Client: The target is a bacterial DUF11 domain-containing protein: MASGKLGTADLVATTLTTIYTVPALKVASYSISVCNRTNASIALRLAESVDATPGLSEYIEYDMSIPANGVLERTGRVLDAGKLIVAYASATGISININGYEE

My starting antibody Fv is: VH: QVQLVQSGAEVKKPGSSVKVSCKASGGTFNDFYISWVRQAPGQGLEWMGGIEAKFGTANYAQKFQGRVTITADESSAYMELSSLRSEDTAVYYCATNDPEKSRHTMFYWGQGTLVTVSS VL: DIQMTQSPSTLSASVGDRVTITCRASQNLLGALAWYQQKPGKAPNLLIYKASRLHTGVPSRFSGSGSGTEFTLTISSLQPDDLATYYCQQLLSGFTFGQGTKVEVK

Backbone model:
Amino acid sequence: MASGKLGTADLVATTLTTIYTVPALKVASYSISVCNRTNASIALRLAESVDATPGLSEYIEYDMSIPANGVLERTGRVLDAGKLIVAYASATGISININGYEE
Amino acid sequence: QVQLVQSGAEVKKPGSSVKVSCKASGGTFNDFYISWVRQAPGQGLEWMGGIEAKFGTANYAQKFQGRVTITADESSAYMELSSLRSEDTAVYYCATNDPEKSRHTMFYWGQGTLVTVSS
Amino acid sequence: DIQMTQSPSTLSASVGDRVTITCRASQNLLGALAWYQQKPGKAPNLLIYKASRLHTGVPSRFSGSGSGTEFTLTISSLQPDDLATYYCQQLLSGFTFGQGTKVEVK
């Protein structure tokens, strides 16, 4: 059973990245924290998906503009076993952290 | 209905370049990821690279890095292969995803473009 | 690159037979696996995406299963129209294909 930090990434520009996969037989309750470390706005995509290749209906953020030195927080998220949190950024400089509980 | 129409067959000499076009109709072009796949005679399928139409960002298979350039405009994608060799003789396909279902899986395929490199 | 190994390379079967084709990846694909059918002289056609989801219009005798590093395409009752070469493809990174499985009729 993991609690606390469930996943972390420094996104590579234009690269679809799986941040976290919910373990078998678990349900995860979590928050997603995003930080833009740069002086330019960056477009962000976040998906809660069944695999590493999200379809449009699986996105919870799609090319959302994260302002220079800006942040985004998504709380109260719940995912079932085998589901993924997948992210994409238009440029380098985005930190993502997933915090929560698996039960 | 998404349709992909490719440019016609080409005959090229070794050392030259070829540029194959792929015109998309139907769907929302900016949501597409357009891939290029080739198939040498009697051989399997080989992914060469692809491009995200919205940002014009291309990704390449390691084997082709440095020889292939993939670009797009508002309704078409283009693949240019340089320094052609006889082993580049193949059918070249473009293919797109269905954005609603998958980011990269190749749902819709062009008819193919035969490129012959004669020595 | 993620290596994709498909087996068998060639398969002979009779109409009505259950056909199974296996694809193995060198690392966990996180569900990003597709199956294609290709008939001679034609472009490939998508059969299965996301390892197990049937593409629109594909006959229900086709099914996909597996996870992680091992995946299977099954044809429950082979038909004459199913004589083709089948390819798996990983869509995680580098998007490599398996080498193909040619299905022939006895």
């Amino acid at each position: 059973m993991a609690s606390g930090k469930l996943g972390t990434a420094d996104l590579v520009a234009t690269t679809l990245t799986t941040i976290y996969t919910v373990p078998a037989l678990k349900v995860a309750s979590y928050s997603i924290s995003v930080c833009n470390r740069t002086n330019a706005s960056i477009a962000l995509r976040l998906a809660e998906s069944v695999d590493a290749t999200p379809g449009l209906s699986e996105y919870i953020e799609y090319d959302m503009s994260i302002p220079a030195n800006g942040v985004l927080e998504r709380t109260g998220r719940v995912l079932d076993a085998g589901k993924l949190i997948v992210a994409y950024a238009s440029a380098t400089g985005i930190s993502i952290n997933i915090n929560g509980y698996e039960e | 209905q998404v349709q992909l129409v490719q440019s016609g067959a080409e005959v090229k000499k070794p050392g030259s370049s070829v540029k194959v076009s792929c015109k998309a109709s139907g769907g929302t072009f900016n949501d597409f990821y357009i891939s290029w796949v080739r198939q040498a005679p009697g051989q399997g399928l080989e992914w060469m690279g692809g491009i995200e139409a919205k940002f014009g960002t291309a990704n390449y298979a390691q084997k082709f890095q440095g020889r292939v350039t993939i670009t797009a405009d508002e309704s078409s994608a283009y693949m240019e292969l340089s320094s052609l060799r006889s082993e580049d003789t193949a059918v070249y396909y473009c293919a797109t995803n269905d954005p609603e279902k998958s980011r990269h899986t190749m749902f819709y395929w062009g008819q193919g473009t035969l490129v012959t490199v004669s020595s | 690159d993620i290596q994709m190994t498909q087996s068998p390379s060639t398969l002979s079967a009779s109409v009505g037979d259950r056909v199974t084709i296996t694809c193995r990846a060198s690392q966990n694909l996180l569900g990003a696996l597709a199956w294609y059918q290709q008939k001679p002289g034609k472009a490939p056609n998508l059969l299965i995406y996301k390892a197990s989801r049937l593409h629109t219009g594909v006959p229900s005798r086709f099914s996909g299963s597996g996870s992680g590093t091992e995946f299977t395409l099954t044809i429950s009752s082979l038909q004459p129209d199913d004589l083709a070469t089948y390819y798996c493809q990983q869509l995680l990174s580098g998007f490599t294909f398996g080498q193909g499985t040619k299905v022939e009729v006895k």

How does it sit?

Consultant: All structures and outcomes here are computed, with nothing measured. Numbering is sequential along each chain; binder residues carry VH or VL, and unprefixed residues are the target's.

CDR-H2 lies against the target's strands, where VH Glu52 forms a salt bridge with Arg45 and VH Phe55 meets Tyr88. CDR-H3 follows the loop around Thr53 and Pro54, while VH His104 touches Leu16. VL Leu30 rests on Thr18 and Leu84, and VL Lys50 pairs with Asp51 and Glu58.

Client: In CDR-H2, VH Lys54 forms a salt bridge with Asp63, and VH Phe55 contacts Asp63, Tyr88 and Ser90. Does VH Lys54Ala + VH Phe55Trp retain, exceed or fall short of the starting binding?

Consultant: It is predicted to exceed it, becoming the parent, our best design so far. The salt bridge goes, but tryptophan also reaches Thr14, Ala43, Arg45 and Ala89, and hydrogen-bonds to Asp63. Its broader ring probably compensates, though neither mutation is isolated.

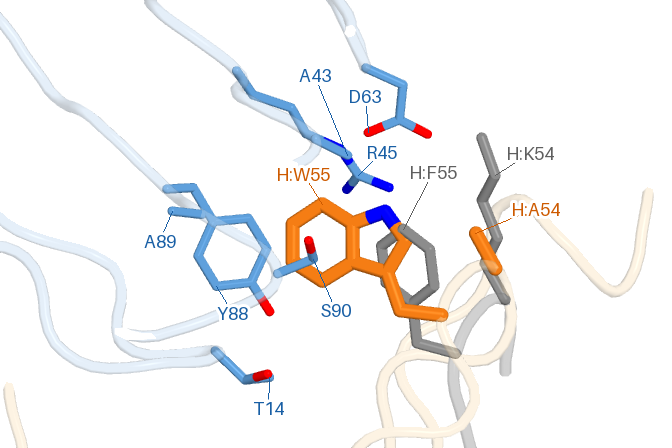
VH Lys54Ala + VH Phe55Trp near Arg45, Asp63 and Tyr88, with old side chains gray, new ones orange and target residues blue. Each close-up shows one of several predicted models, with close polar atoms joined by dashes; the discussion ignores those that don't recur across predictions.

Client: VH Asp31 grazes Leu56 and Tyr62, VH Asn59 hydrogen-bonds to Thr14's backbone, and VH Arg103 contacts Leu16, Pro54 and Tyr88, near Arg45. What does VH Asp31Phe + VH Asn59Leu + VH Arg103Asp do to complex formation?

Consultant: It is predicted to be strongly disfavoured, with no reliable pose. Leucine cannot make asparagine's hydrogen bond, but any of these mutations could be responsible.

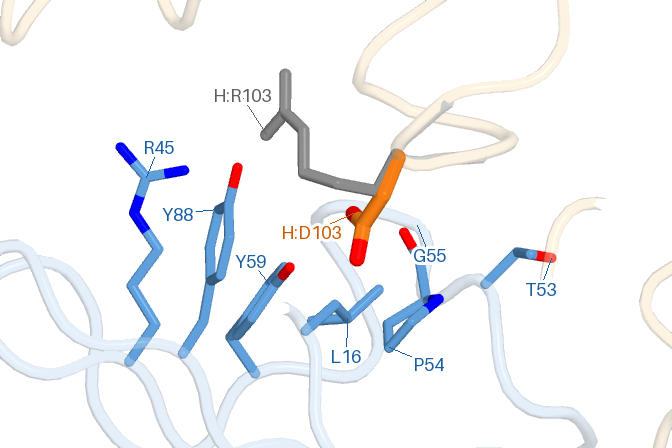
VH Arg103Asp on the parent's pose, near Leu16, Arg45 and Pro54.

Client: Would you expect VH Asn97Asp + VL Ala51Val + VL His55Gln to help? These CDR-H3 and CDR-L2 positions make no lasting target contact.

Consultant: Yes, it is expected to help, and becomes the parent. The new residues also stay off the target. Elsewhere, VH Glu100 settles against Leu56 and VH His104 against Tyr88, while packing on Thr14 recedes. The effect may be indirect, through loop shape.

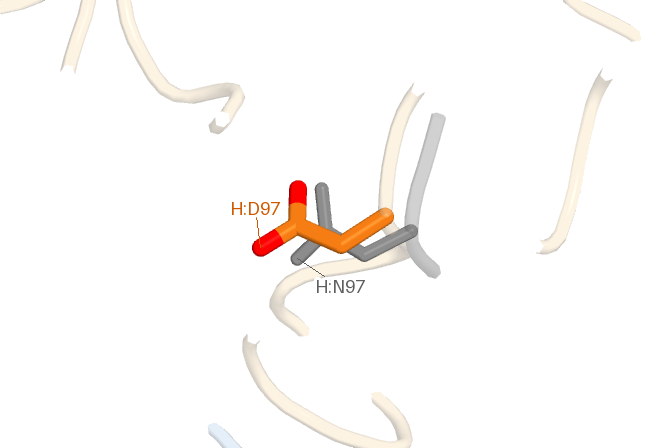
VH Asn97Asp, with no target residue close enough to draw.

Client: Does VH Asn59Tyr, replacing the CDR-H2 amide bonded to Thr14's backbone, weaken the interaction?

Consultant: Yes, severely in the prediction, leaving no dependable pose. A bulky ring probably cannot fit where the short amide meets the backbone.

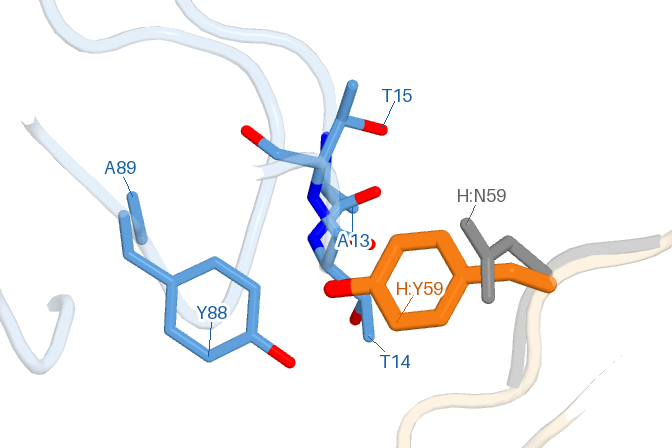
VH Asn59Tyr on the parent's pose, near Ala13, Thr14 and Thr15.

Client: VH Trp55 covers the patch around Tyr88. In CDR-H3, VH Pro99 bonds backbone to backbone with Leu56, and VH Ser102 hydrogen-bonds to Thr53. Might VH Trp55Gln + VH Pro99Lys + VH Ser102Thr bind more poorly?

Consultant: Yes, far poorer binding is expected, and no convincing complex emerges. Losing the broad ring or proline's rigidity could each matter.

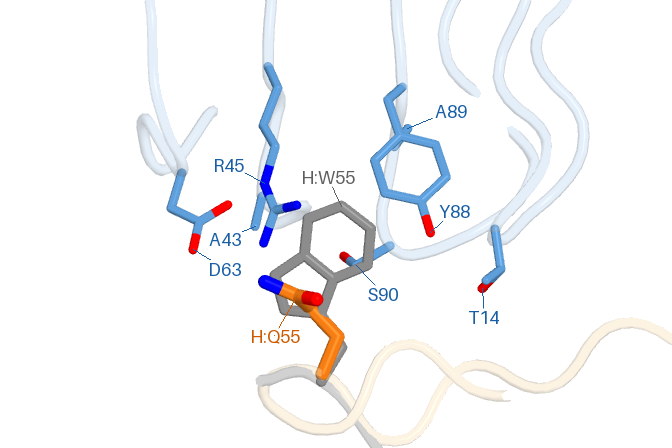
VH Trp55Gln on the parent's pose, near Arg45, Asp63 and Tyr88.

Client: VL Gly31 in CDR-L1 brushes Asp51, and VL Leu91 in CDR-L3 brushes Thr53. How does VL Gly31Trp + VL Leu91Trp compare with the parent?

Consultant: Predicted binding falls far short, without a settled pose. Light contact need not mean spare room, and either tryptophan may crowd this target loop.

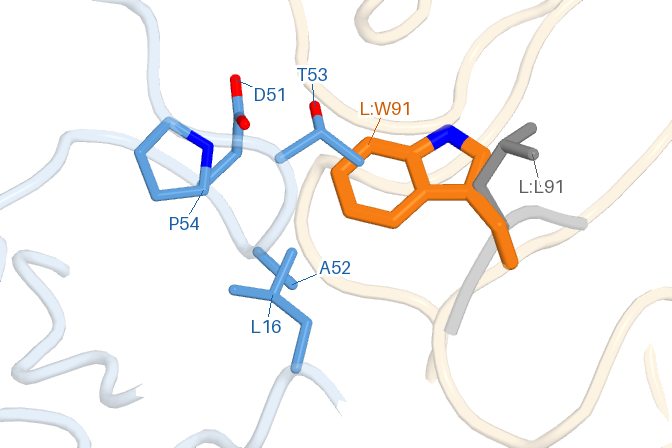
VL Leu91Trp on the parent's pose, near Asp51, Thr53 and Pro54.

Client: VH Lys101 skims Thr53 and Gly55, VH Ser102 bonds to Thr53, and VL Leu30 rests on Thr18 and Leu84. Predict complex formation for VH Lys101Arg + VH Ser102His + VL Leu30Asn.

Consultant: It is predicted to be heavily disfavoured. Neither new VH residue holds the target, and VL Asn30 keeps Leu84 and a backbone bond to Ala52 but loses Thr18. Hydrogen bonds to Asp63, Thr14 and Leu56 also disappear, suggesting a wider shift.

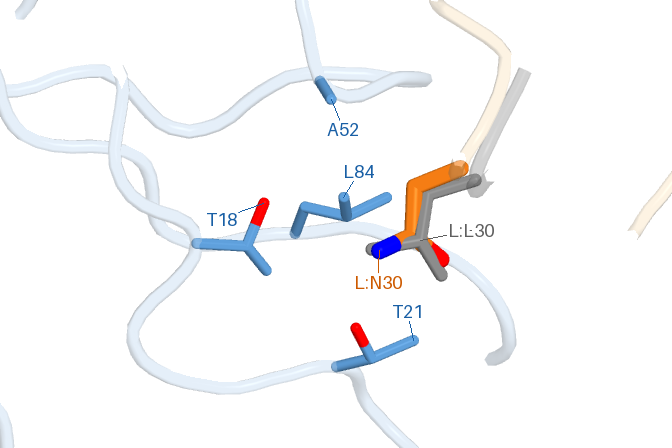
VL Leu30Asn near Thr18, Thr21, Ala52 and Leu84.

Client: Would VL Leu91Asn, at that glancing contact with Thr53, help engagement?

Consultant: No, it is expected to hinder it. Asparagine grazes Thr53 much as leucine does, so the contacts offer no explanation. Perhaps leucine's hydrophobic bulk supports the neighbouring binder loops.

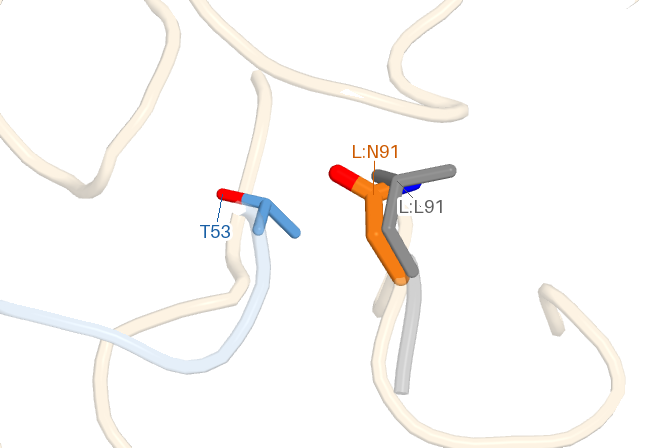
VL Leu91Asn beside Thr53.

Client: Does VH Ser102Arg, replacing the hydroxyl bonded to Thr53, weaken the interaction?

Consultant: Yes, greatly in the model, which finds no trustworthy pose. This close approach probably needs a small hydrogen-bonding side chain, and arginine is much longer.

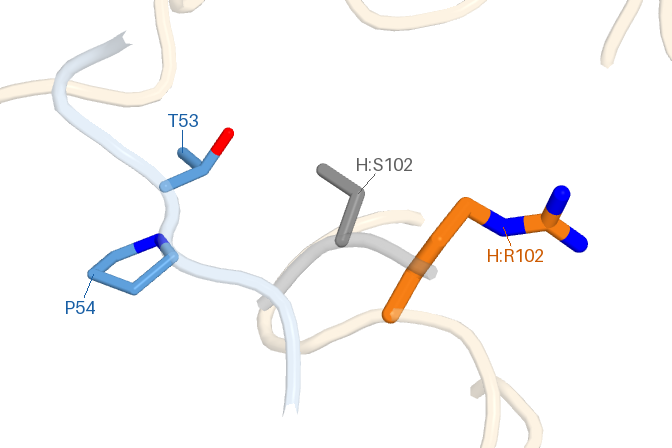
VH Ser102Arg near Thr53 and Pro54.

Client: In the parent's CDR-H3, VH Arg103 hydrogen-bonds to Tyr62, bonds backbone to backbone with Pro54, and lies near Arg45. Might VH Arg103Ala bind more poorly?

Consultant: No, it is predicted to bind better, and becomes the parent. Alanine keeps the Pro54 bond and gives up Tyr62. Removing a positive charge beside Arg45 likely outweighs that loss. The earlier aspartate also removes it, but accompanying mutations obscure its effect.

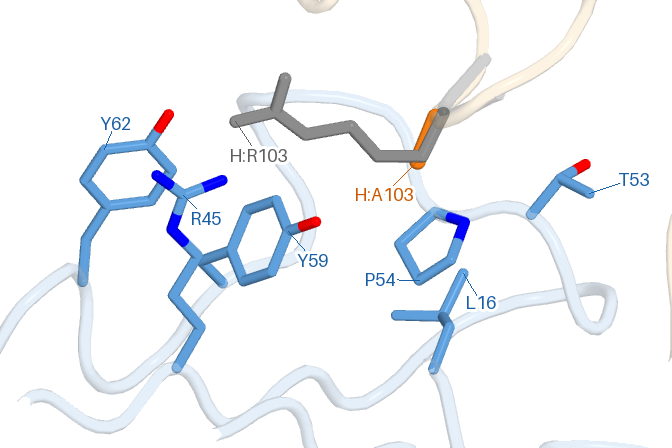
VH Arg103Ala near Arg45, Pro54 and Tyr62.

Client: VH Trp55 spans Ala43, Arg45 and Tyr88 through Ser90, and hydrogen-bonds to Asp63. Does VH Trp55Arg match the parent's binding?

Consultant: It falls short in the prediction. Arginine forms a salt bridge with Asp63, but loses the broad packing and brings positive charge near Arg45. Covering this patch seems worth more than pairing charges.

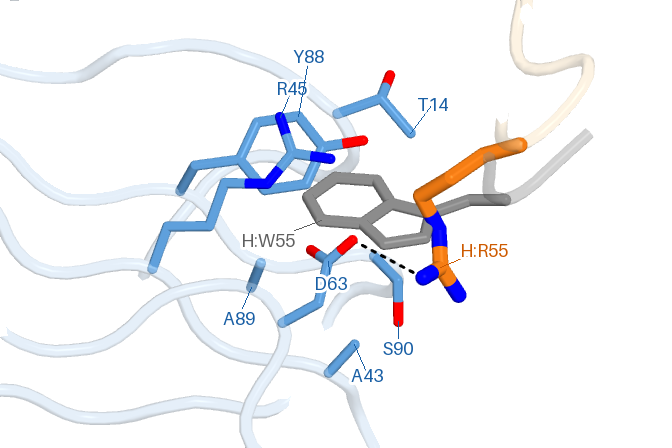
VH Trp55Arg near Arg45, Asp63 and Tyr88.

Client: VH Ala58 in CDR-H2 only brushes Thr14. What does VH Ala58Leu do to complex formation?

Consultant: It is predicted to be strongly disfavoured, with no clear pose. So faint a contact explains little, though extra bulk might displace the neighbouring VH Thr57 and VH Asn59 from Thr14.

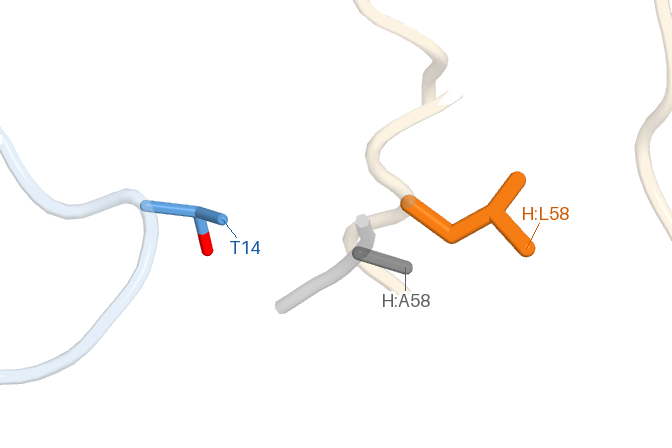
VH Ala58Leu beside Thr14.

Client: VH Glu100 and VH Ala103 make backbone bonds to Leu56 and Pro54, respectively. VH His104 contacts Leu16 and hydrogen-bonds to Tyr88. Would VH Glu100Val + VH Ala103Arg + VH His104Tyr help?

Consultant: No, it is expected to hinder engagement considerably. Valine keeps the Leu56 bond, arginine returns beside Arg45 without the Pro54 bond, and tyrosine trades Tyr88 for backbone bonds to Thr14 and Leu16. Renewed repulsion plausibly contributes.

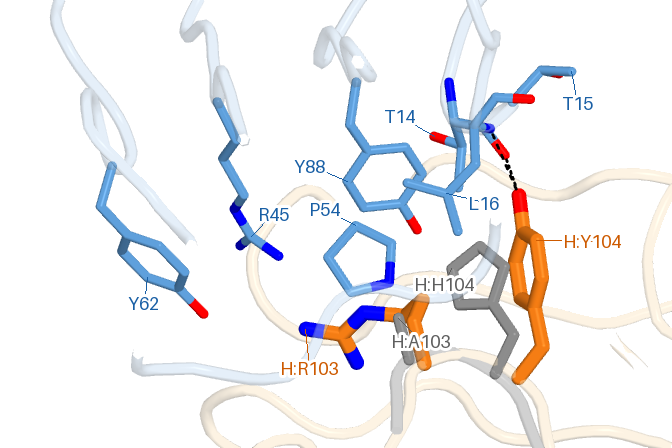
VH Ala103Arg + VH His104Tyr near Leu16, Arg45 and Tyr88.

Client: Does VH Ala103Pro + VL Gly94Thr weaken the interaction? The alanine holds Pro54's backbone, while the CDR-L3 glycine has no regular target contact.

Consultant: Yes, the modelled interaction weakens. Proline nestles against Leu16, Thr53 and Pro54, but the Pro54 bond goes, as does VH Glu100's to Leu56. Proline's missing backbone NH could explain this, though the threonine, still off the target, may contribute.

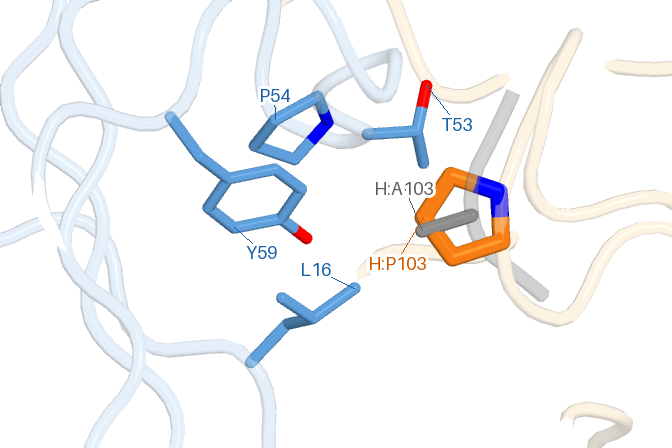
VH Ala103Pro near Leu16, Thr53 and Pro54.

Client: VH Asn59 lies against Thr14 and bonds to its backbone. Might VH Asn59Phe bind more poorly?

Consultant: Yes, much poorer binding is expected. Phenylalanine scarcely reaches Thr14 and its ring cannot supply the bond. As with tyrosine, a ring seems a poor substitute for the compact amide.

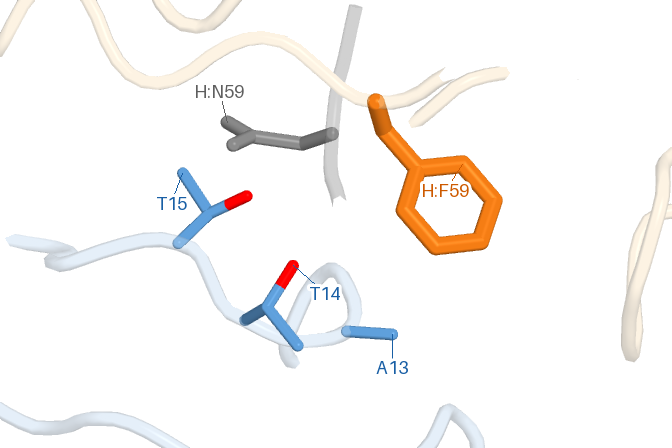
VH Asn59Phe near Ala13, Thr14 and Thr15.

Client: VH Ala54 skims Arg45 and Asp63, VH Ala58 skims Thr14, and VH Asn59 bonds to Thr14. Where does VH Ala54Glu + VH Ala58Thr + VH Asn59Trp stand against the parent?

Consultant: Its predicted binding falls far short, with no credible pose. Another ring replacing the asparagine is suspect, and glutamate might also repel Asp63.

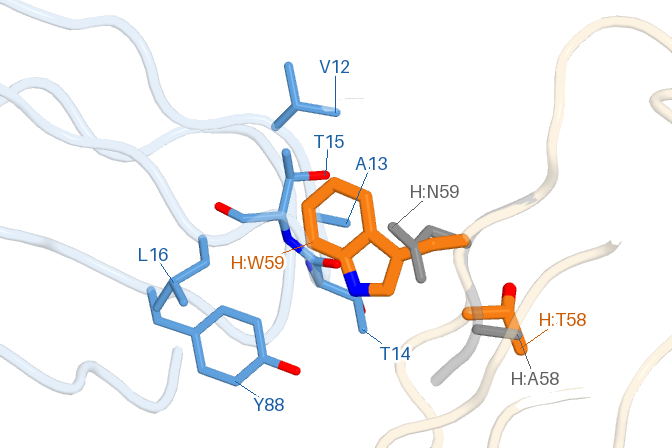
VH Ala58Thr + VH Asn59Trp on the parent's pose, near Thr14, Thr15 and Tyr88.

Client: Predict complex formation for VH Phe29Val + VH Ile34Val + VL Arg53Thr. These CDR-H1 and CDR-L2 residues have no persistent target contact.

Consultant: It is predicted to be sharply disfavoured, and the pose is uncertain. Contacts cannot explain this; shrinking the hydrophobic VH residues may undermine the loops' support.

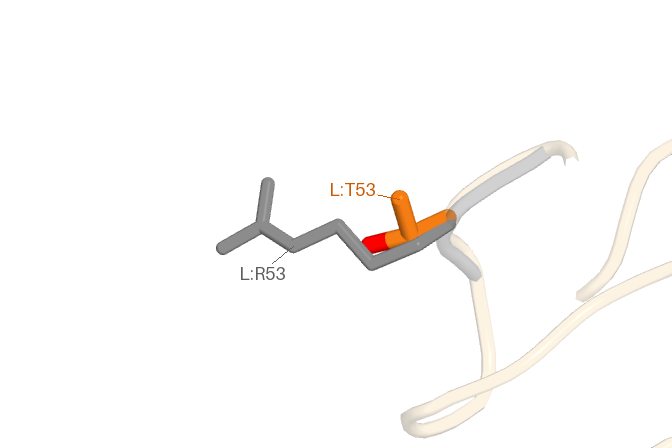
VL Arg53Thr on the parent's pose, with no target residue close enough to draw.

Client: VH Tyr33 in CDR-H1 grazes Thr14 and Tyr88, and VH Ser102 bonds to Thr53. Would VH Tyr33Arg + VH Ser102Gln help?

Consultant: No, it is expected to hinder engagement greatly. Arginine gains a hydrogen bond to Tyr88, but glutamine loses the Thr53 bond, and the backbone bonds to Leu56 vanish. A larger residue may again push CDR-H3 away, though its effect is not isolated.

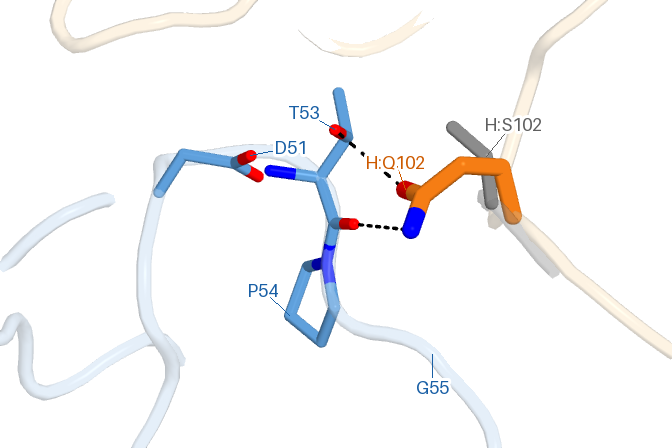
VH Ser102Gln near Thr53, Pro54 and Gly55.

Client: Which design is best overall?

Consultant: The one carrying VH Lys54Ala + VH Phe55Trp + VH Asn97Asp + VH Arg103Ala + VL Ala51Val + VL His55Gln. It is predicted to bind far better than the start, with a confidently modelled interface.

Its sequence is: VH: QVQLVQSGAEVKKPGSSVKVSCKASGGTFNDFYISWVRQAPGQGLEWMGGIEAAWGTANYAQKFQGRVTITADESSAYMELSSLRSEDTAVYYCATDDPEKSAHTMFYWGQGTLVTVSS VL: DIQMTQSPSTLSASVGDRVTITCRASQNLLGALAWYQQKPGKAPNLLIYKVSRLQTGVPSRFSGSGSGTEFTLTISSLQPDDLATYYCQQLLSGFTFGQGTKVEVK

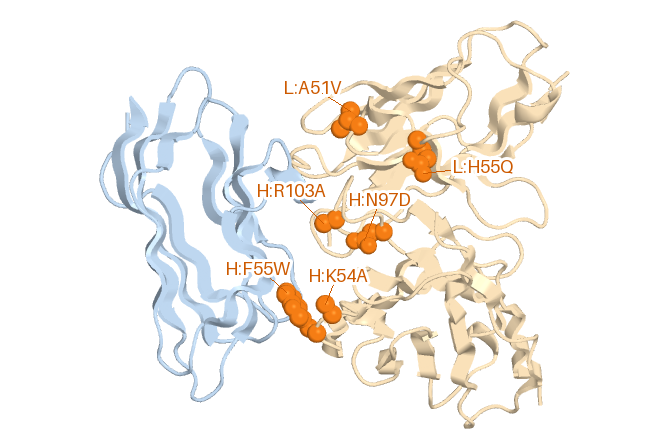
The final complex, with the target pale blue, the binder pale orange and side chains differing from the start as orange spheres.

Client: What does this target want from a binder?

Consultant: The predictions favour a broad aromatic, VH Trp55, over the Arg45, Asp63 and Tyr88 patch, with acidic VH Glu52 pairing with Arg45. Thr14 suits compact polar partners, VH Thr57 and VH Asn59.

Along Thr53 to Leu56, they favour backbone bonds from VH Pro99, VH Glu100 and a small, neutral VH Ala103, plus VH Ser102's hydroxyl. VH His104 bridges Leu16 and Tyr88, hydrophobic VL Leu30 covers Thr18 and Leu84, and VL Lys50 pairs with Asp51, although these are never varied alone.

They disfavour positive charge beside Arg45, rings at VH 59, bulk at VH 58 or VH 102, and asparagine in place of VL Leu91. A new salt bridge or hydrogen bond is not expected to pay if it costs the existing fit.